# Fitting an antibody to the charged surface of a DUF465 protein

The site on this bacterial DUF465 domain-containing protein combines helices and a short loop, with acidic and basic side chains crowded around a few hydrophobic ones. A binder must repay the cost of displacing water from these groups while keeping like charges apart.

Target sequence: MFHEYRDLITELKGKNARFDSLFEKHDELDHKIADAQAGRVHMSDLEIDAMKKEKLRIKDELGSLLAQYKAEKADK

Starting antibody Fv: VH: QVQLVESGGGLIQPGGSLRLSCAVSGFTFSSYYMTWVRQAPGKGLEWVSVISRKGETHYADSVVGRFTISRDNSKNTLYLQMNSLRAEDTAVYYCASFRFDVDRNTLDYYWGQGTLVTVSS VL: DIQMTQSPSTLSASVGDRVTITCRASQSVIGGLAWYQQKPGKAPKLLIYDASKLQSGVPSRFSGSGSGTEFTLTISSLQPDDFATYYCQQQNGVPPYTFGQGTKVDIK

Computed backbone of the complex, before any changes:
């Protein structure tokens, strides 16, 4: 996720609590959805859809934070 | 009920060492960033150190190389090892915890009541 | 390191006054800025996070604004309980999580 920001992600991890919480939640949801779709865990379609929507919301917020951080570094 | 209780403060001579502890209850300790903030008598707040949920540490320039922050998640305890103490390290030391709650879009932030460290001959 | 400079250092005000405190960062602050209230002998209390979000249980007369390098805490109508020292802090960027030097709000 966000391969173009790999260096910035490394810099923010362990340094920004909001970024860490969002990144961890996205990763958690990604694994839960994958397990449910592969049949390793039983979940309803409604539950899977809710997780997918939340994952997308979190991805958008992470993208916004990374773009802000990139812009702030460029102004230095 | 959230509680952060600092201990280990006291009077010490310059060049000495102290270890501060912060005992935590009322939340899942391992999910929070933990920080030390100090306040010299009559002065403002000074950030000292932070440790992330995964143990990554950062220090203010004034303490780097002399202080070591650590956490023991099995004991719900934060530590600050202070070596090579100087008179300017005299302060009330607060522990504080914070976590961004993604589901609520809020910052959970808690402070202890502080422990006094006096570095004096 | 990000330097945080508050102004004014001290102000005198009366109950009912609108009070404004400014915090300036030496470089842009990522993710926002926090404001704290501290009374003598007490731990600081978080008022505002992310520059403008009111912490739970904080009266609505407190508000925060600003972005980038300039931030403002406003008390719309000062109350007796609001005489205290106020600090800003960069806490949602990268370390160091520096504080401003503080603003003491005294009774006129």
């Amino acid at each position: 996720m966000f391969h173009e920001y790999r260096d910035l992600i490394t810099e923010l991890k362990g340094k920004n609590a909001r970024f860490d919480s969002l990144f961890e939640k996205h990763d958690e949801l990604d694994h839960k959805i994958a397990d449910a779709q592969a049949g390793r865990v039983h979940m309803s379609d409604l539950e899977i859809d809710a997780m997918k929507k939340e994952k997308l919301r979190i991805k958008d917020e992470l993208g916004s934070l990374l773009a802000q951080y990139k812009a702030e570094k460029a102004d230095k | 009920q959230v509680q952060l209780v600092e201990s280990g403060g006291g009077l010490i001579q310059p060049g000495g060492s102290l270890r501060l502890s912060c005992a935590v209850s009322g939340f899942t300790f391992s999910s929070y960033y933990m920080t030390w903030v100090r306040q010299a008598p009559g002065k403002g707040l000074e950030w000292v150190s932070v440790i992330s949920r995964k143990g990554e540490t950062h220090y203010a320039d004034s303490v780097v190389g002399r202080f070591t922050i650590s956490r023991d998640n099995s004991k719900n305890t934060l530590y600050l090892q202070m070596n090579s103490l100087r008179a300017e390290d005299t302060a009330v030391y607060y522990c504080a915890s914070f976590r961004f709650d993604v589901d609520r879009n809020t910052l959970d932030y808690y402070w202890g009541q502080g422990t006094l460290v006096t570095v004096s001959s | 390191d990000i330097q945080m400079t508050q102004s004014p250092s001290t102000l005198s005000a009366s109950v009912g006054d609108r009070v404004t405190i400014t915090c300036r960062a030496s470089q842009s602050v990522i993710g926002g800025l926090a404001w704290y209230q501290q009374k003598p002998g007490k731990a600081p209390k978080l008022l505002i996070y992310d520059a403008s979000k009111l912490q739970s249980g904080v009266p609505s007369r407190f508000s925060g604004s600003g972005s980038g390098t300039e931030f403002t805490l406003t008390i719309s109508s000062l109350q007796p309980d609001d005489f205290a020292t106020y600090y800003c802090q960069q806490q949602n960027g990268v370390p160091p999580y520096t504080f401003g030097q503080g603003t003491k709000v005294d009774i006129k």

None of these binders has been made or tested; both structures and outcomes are computed. Numbering runs sequentially along each chain and follows no antibody scheme. Binder residues carry the prefix VH or VL, and unprefixed residues belong to the target. Each round is compared with the reference, the best design so far.

## 1. VH F98Y

VH F98, in CDR-H3, rests against A17. The predicted effect of tyrosine on binding is favorable, and the variant becomes the reference. The ring still meets A17 and gains no target partner, so the contacts leave the improvement unexplained.

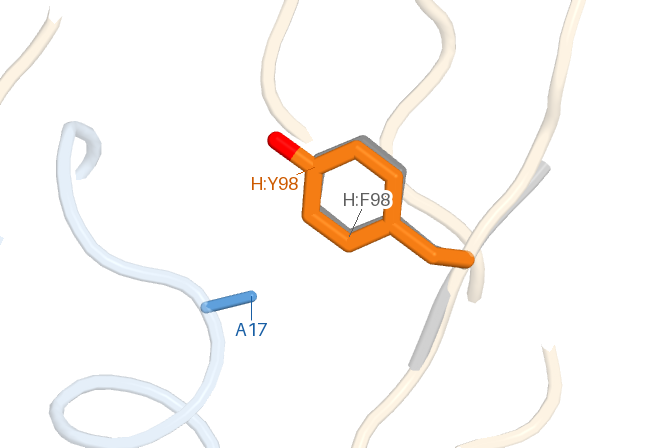
VH F98Y beside A17, with the old side chain gray, the new one orange and the target blue. Dashes in these pictures mark polar contacts in a single prediction; only those that persist from model to model count as bonds in the text.

## 2. VH R53F

VH R53, in CDR-H2, forms a salt bridge with E24. With phenylalanine in place, the binder is expected to bind worse, so arginine stays. The ring lies against D20 and E24, while VH K54 takes up the bridge. These carboxylates probably prefer a cation to a nonpolar neighbor.

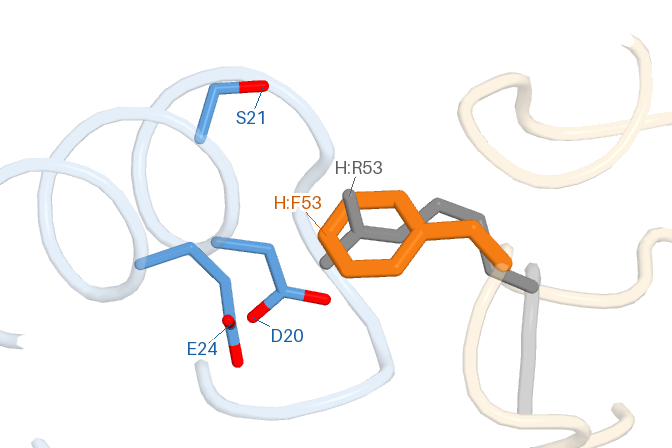
VH R53F with target D20, S21 and E24.

## 3. VL V94P

VL V94, in CDR-L3, nestles against L12, K15 and Y69. The proline variant is predicted to fall far short of the reference and is dropped. It cannot be placed reliably on the target; proline's restricted backbone may distort the loop here.

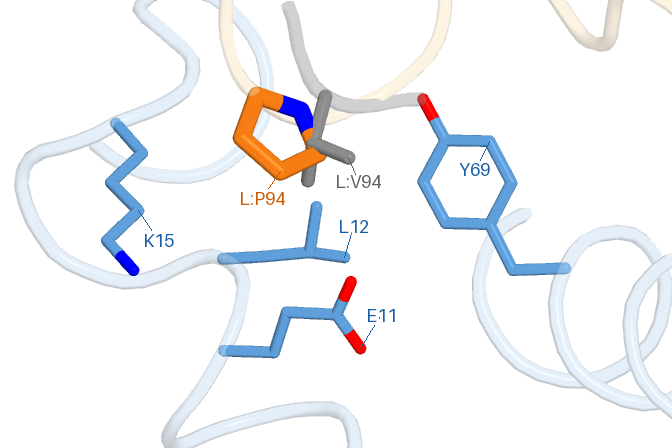
VL V94P with target E11, L12, K15 and Y69.

## 4. VL I30A

VL I30, in CDR-L1, touches Q68 and E72. With alanine, computed affinity holds steady, and the reference stands. Alanine still reaches Q68, and its backbone hydrogen-bonds to E72, suggesting that isoleucine's extra carbons contribute little.

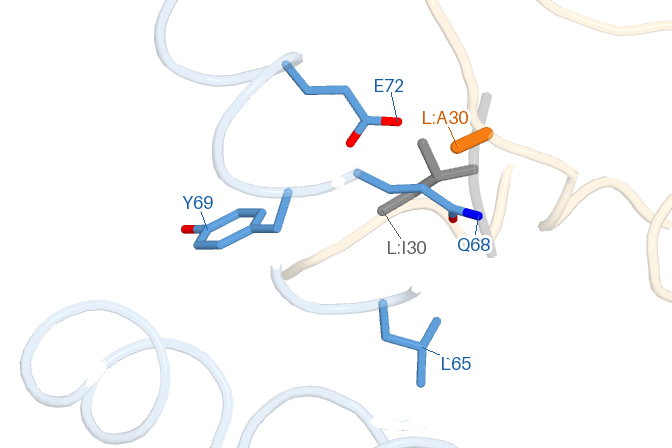
VL I30A with target L65, Q68, Y69 and E72.

## 5. VL I30Y

Tyrosine now replaces the same isoleucine beside Q68 and E72. The prediction is favorable, and the swap is kept. Tyrosine spans Q68, A71, E72 and D75, hydrogen-bonding to D75. The VL G93 backbone replaces VL N92 as a partner for E72, and VH F100 loses its packing against S21. A ring with a polar tip probably suits this largely polar surface better than an aliphatic group.

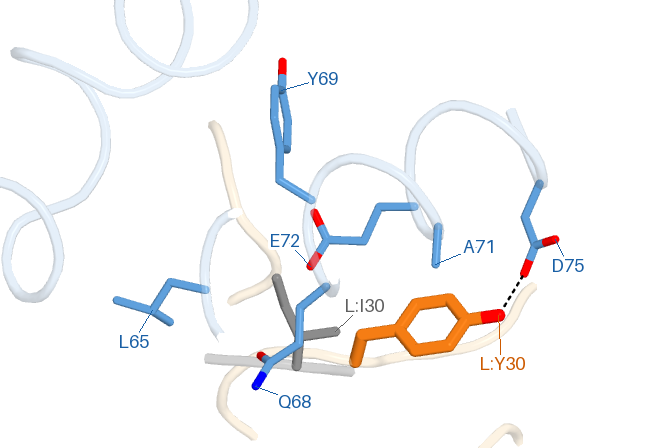
VL I30Y with target Q68, A71, E72 and D75.

## 6. VH D103V

VH D103, in CDR-H3, forms a salt bridge with K25 but also lies near the negative E54. With valine, the binder is expected to bind better and becomes the reference. Valine makes no lasting target contact, while VH F100 settles back against S21. Relief of repulsion plausibly outweighs the lost bridge.

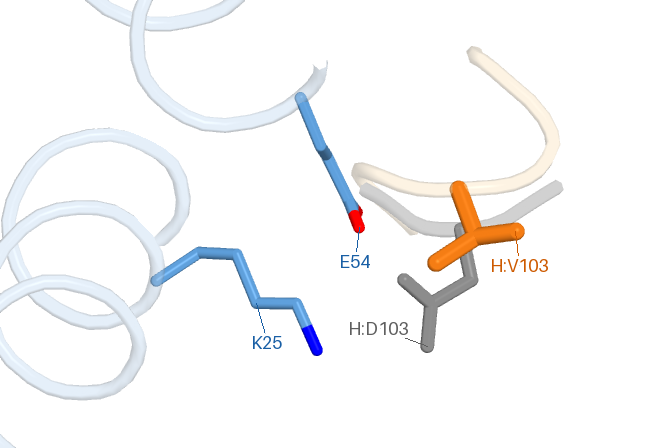
VH D103V with target K25 and E54.

## 7. VL G93A

VL G93, in CDR-L3, hydrogen-bonds through its backbone to N16 and E72. The alanine variant is predicted to underperform the reference, so glycine stays. Alanine keeps the N16 bond, loses the E72 bond and takes over the Y69 contact from VL V94. Its methyl group may crowd the loop.

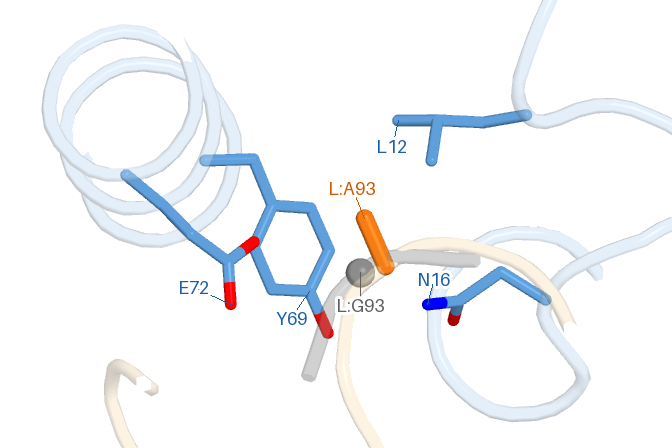
VL G93A with target L12, N16, Y69 and E72.

## 8. VH E56H

VH E56, in CDR-H2, lies against G14. With histidine, modelled affinity is essentially unchanged, and glutamate remains. Histidine also covers G14, and VH Y33 gains a hydrogen bond to the N16 backbone. Negative charge seems unnecessary here.

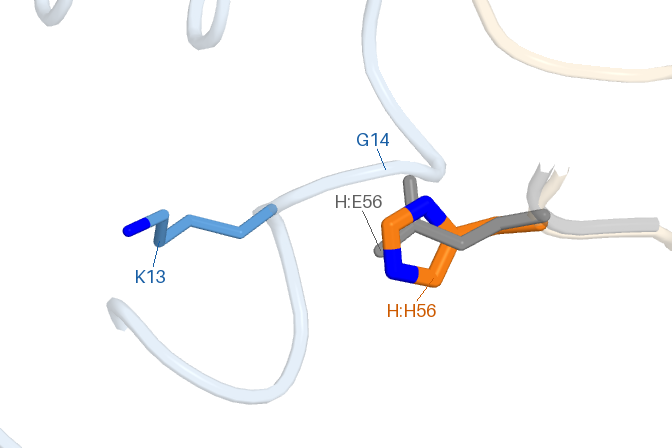
VH E56H with target K13 and G14.

## 9. VL Y30L

VL Y30 contacts Q68, A71, E72 and D75. The computed verdict on leucine is unfavorable, so tyrosine stays. Leucine keeps the other partners but misses D75, and the bond from VL G93 to E72 disappears. Hydrophobic bulk apparently cannot replace tyrosine's reach and polarity.

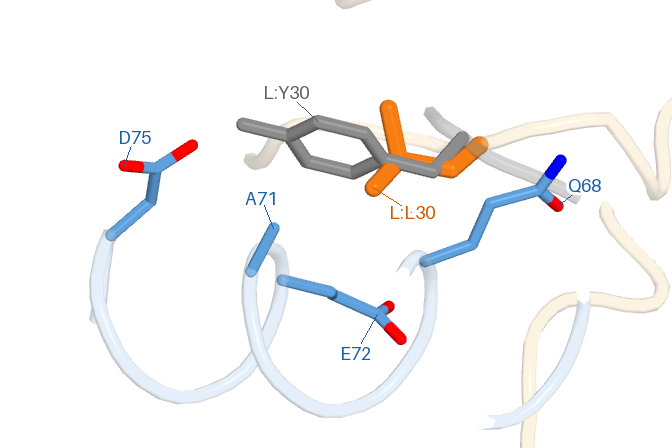
VL Y30L with target Q68, A71, E72 and D75.

## 10. VH R99Y

VH R99, in CDR-H3, only grazes S21. With tyrosine in place, the binder is expected to bind far worse, and the swap is discarded. Tyrosine finds no stable target partner, although VH Y33 gains a bond to the N16 backbone. The contacts do not explain so large a loss; arginine may support the shape of its own loop.

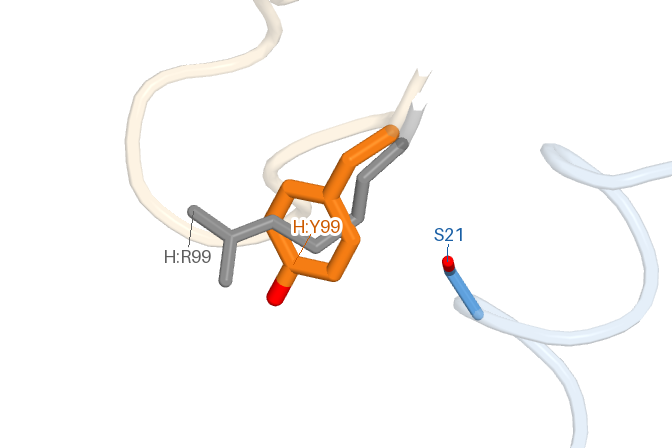
VH R99Y with target S21.

## 11. VH H58N and VL G32H

VH H58, in CDR-H2, hydrogen-bonds to the G14 backbone and leans on K15, while VL G32, in CDR-L1, has no regular target contact. With asparagine and histidine respectively, the binder is predicted to outbind the reference, and both swaps are kept.

VH N58 merely brushes K15, whereas VL H32 hydrogen-bonds to Q68. VL Y30 lets go of A71 and D75. The new bond may outweigh these losses, but neither swap is tried alone, so neither can take the credit.

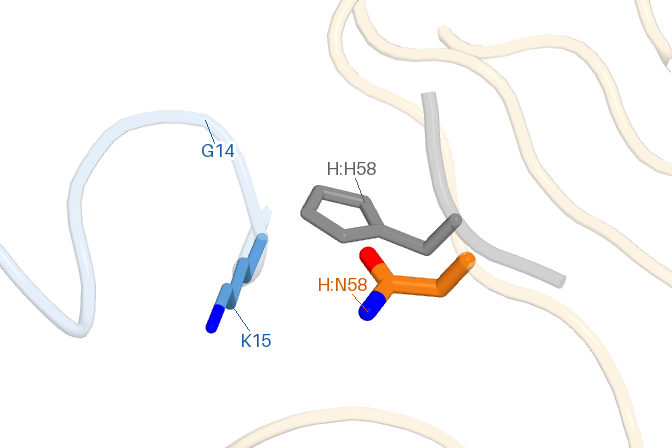
VH H58N with target G14 and K15.

## 12. VH V102I

VH V102, in CDR-H3, fits against S21, L22, K25 and I58. For the isoleucine variant, predicted affinity holds level, so valine remains. Isoleucine meets the same residues, while VH F100 trades packing against S21 for A17. This partly hydrophobic patch seems to tolerate the extra carbon without rewarding it.

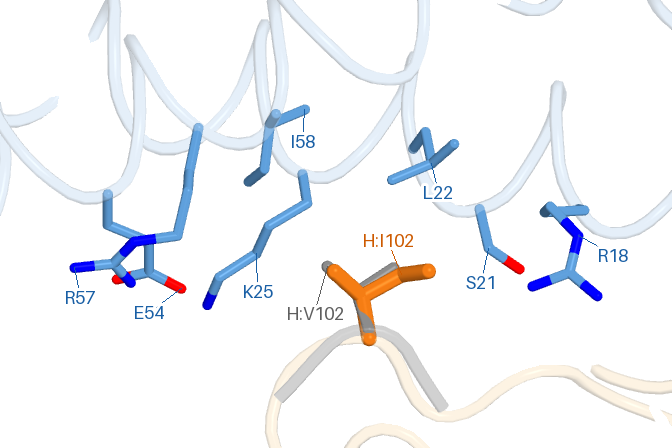
VH V102I with target S21, L22, K25 and I58.

## 13. VL Q27D

VL Q27, in CDR-L1, skims E72 and K76. The predicted effect of aspartate is neutral, and the reference stands. Aspartate makes no persistent contact, even with the positive K76, probably because it sits at the rim. Elsewhere, VH V103 meets K25 and VH F100 loses its S21 packing.

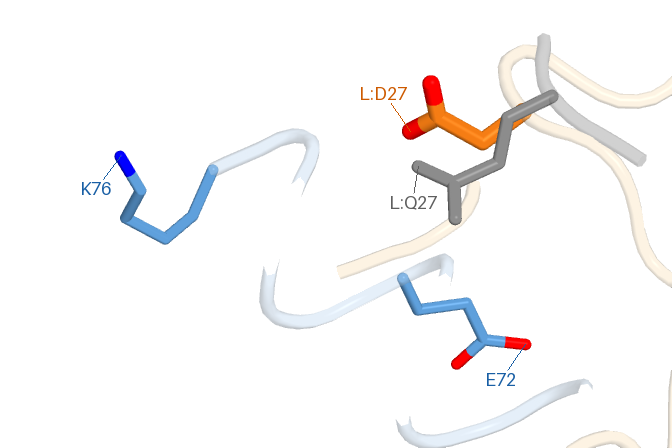
VL Q27D with target E72 and K76.

## 14. VL P95G

VL P95, in CDR-L3, presses against K15. With glycine, binding is expected to be far weaker, so proline stays. That contact vanishes, and VH Y33 exchanges packing against G14 for a bond to its backbone. Glycine probably costs both a contact surface and loop rigidity.

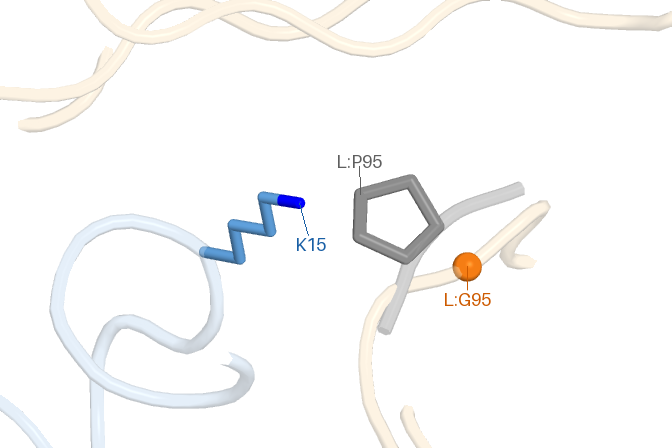
VL P95G with target K15.

## 15. VH Y33H

VH Y33, in CDR-H1, covers G14, K15, N16, A17 and D20, hydrogen-bonding to D20 and the K15 backbone. The histidine variant is predicted to trail the reference by a wide margin and is dropped. Histidine retains only the A17 contact and the D20 bond, and VH F100 loses its S21 packing. The smaller ring seems unable to span the target's loop and helix.

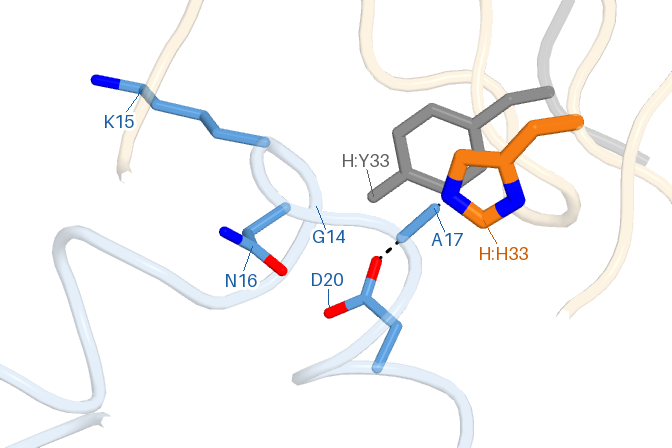
VH Y33H with target G14, K15, N16, A17 and D20.

## 16. VL Y30I

VL Y30 now touches only Q68. When isoleucine is restored, computed affinity declines, so tyrosine stays. Isoleucine contacts Q68 and Y69, and VL V94 reaches E11, but VL H32 loses its Q68 bond and VH Y33 its packing against N16 and D20. Tyrosine's advantage thus appears to extend beyond the earlier D75 bond, perhaps to positioning other interface residues.

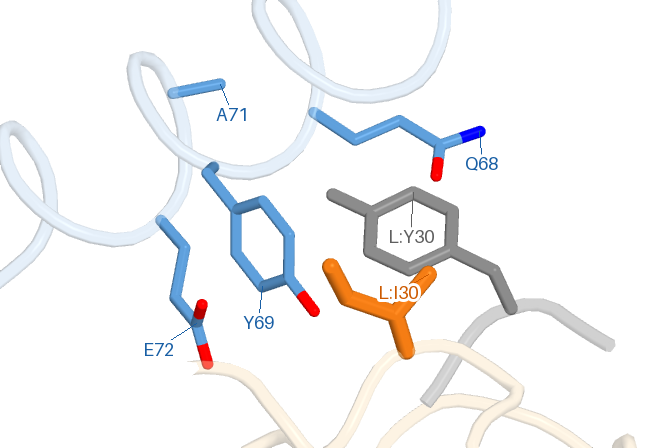
VL Y30I with target Q68, Y69, A71 and E72.

## 17. VL P95K

Lysine replaces the VL P95 ring that rests on K15. The prediction is strongly unfavorable, and proline remains. Lysine scarcely reaches E72, and the binder shifts. VH Y33, VH S52 and VH E56 all stop packing against G14, although new hydrogen bonds form to the target loop's backbone. As with glycine, losing the rigid ring is a likely cause, and a positive charge near K15 may add to the cost.

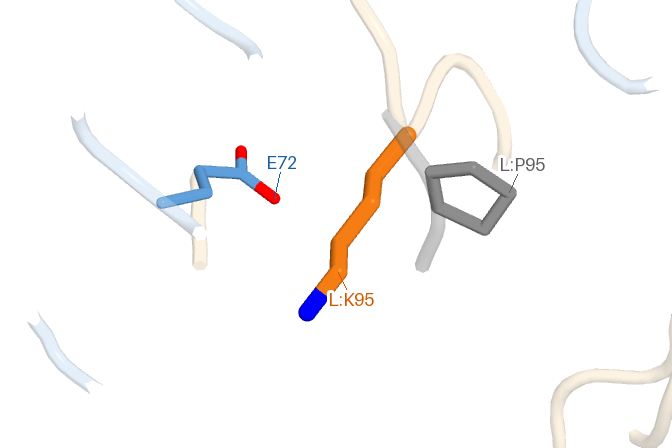
VL P95K with target E72, the old binder overlaid on the new pose.

## 18. VL Q27Y

Tyrosine replaces VL Q27, which lightly touches E72 and K76. The binder is expected to bind about as well as before, so glutamine stays. Tyrosine finds no steady partner, VH V103 meets K25, and VH F100 shifts its packing from S21 to A17. As with aspartate, the position appears to matter little.

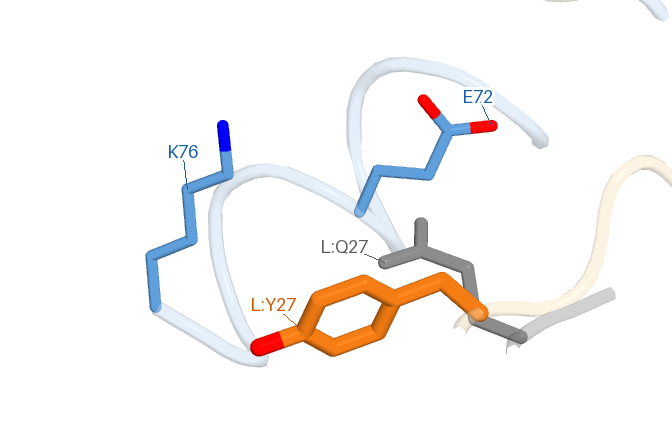
VL Q27Y with target E72 and K76.

## What the target asks of a binder

The best design is the reference from round 11, carrying VH H58N, VH F98Y, VH D103V, VL I30Y and VL G32H. It is predicted to bind far better than the starting Fv, with a confidently modelled interface.

Final sequence: VH: QVQLVESGGGLIQPGGSLRLSCAVSGFTFSSYYMTWVRQAPGKGLEWVSVISRKGETNYADSVVGRFTISRDNSKNTLYLQMNSLRAEDTAVYYCASYRFDVVRNTLDYYWGQGTLVTVSS VL: DIQMTQSPSTLSASVGDRVTITCRASQSVYGHLAWYQQKPGKAPKLLIYDASKLQSGVPSRFSGSGSGTEFTLTISSLQPDDFATYYCQQQNGVPPYTFGQGTKVDIK

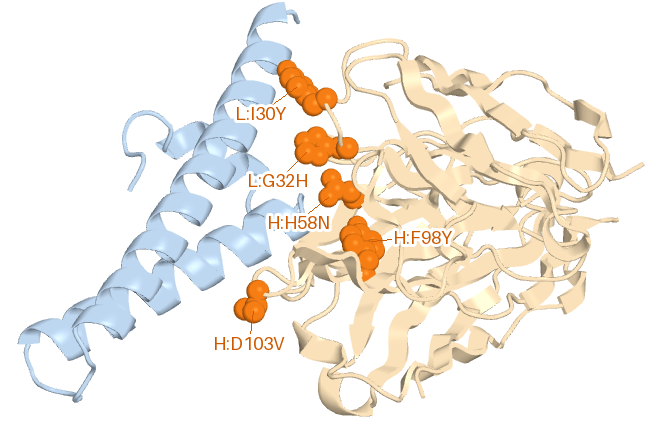
The final complex, with the target pale blue, the binder pale orange and side chains that differ from the start as orange spheres.

The predictions favor a close fit around the target's G14–N16 loop: tyrosine at VH 33, and glycine, valine and proline at VL 93–95. Along the adjoining helix, they favor arginine at VH 53 opposite E24 and tyrosine at VH 98 over A17, and accept either valine or isoleucine at VH 102 against L22 and I58. Near Q68, they favor tyrosine at VL 30, along with histidine at VL 32 when paired with asparagine at VH 58. VL 27 and VH 56 tolerate the swaps tried.

The predictions disfavor aspartate at VH 103 near E54, a nonpolar ring facing D20 and E24, a smaller ring at VH 33, and swaps that alter the backbone freedom of CDR-L3. They also favor retaining arginine at VH 99, despite its slight contact with the target.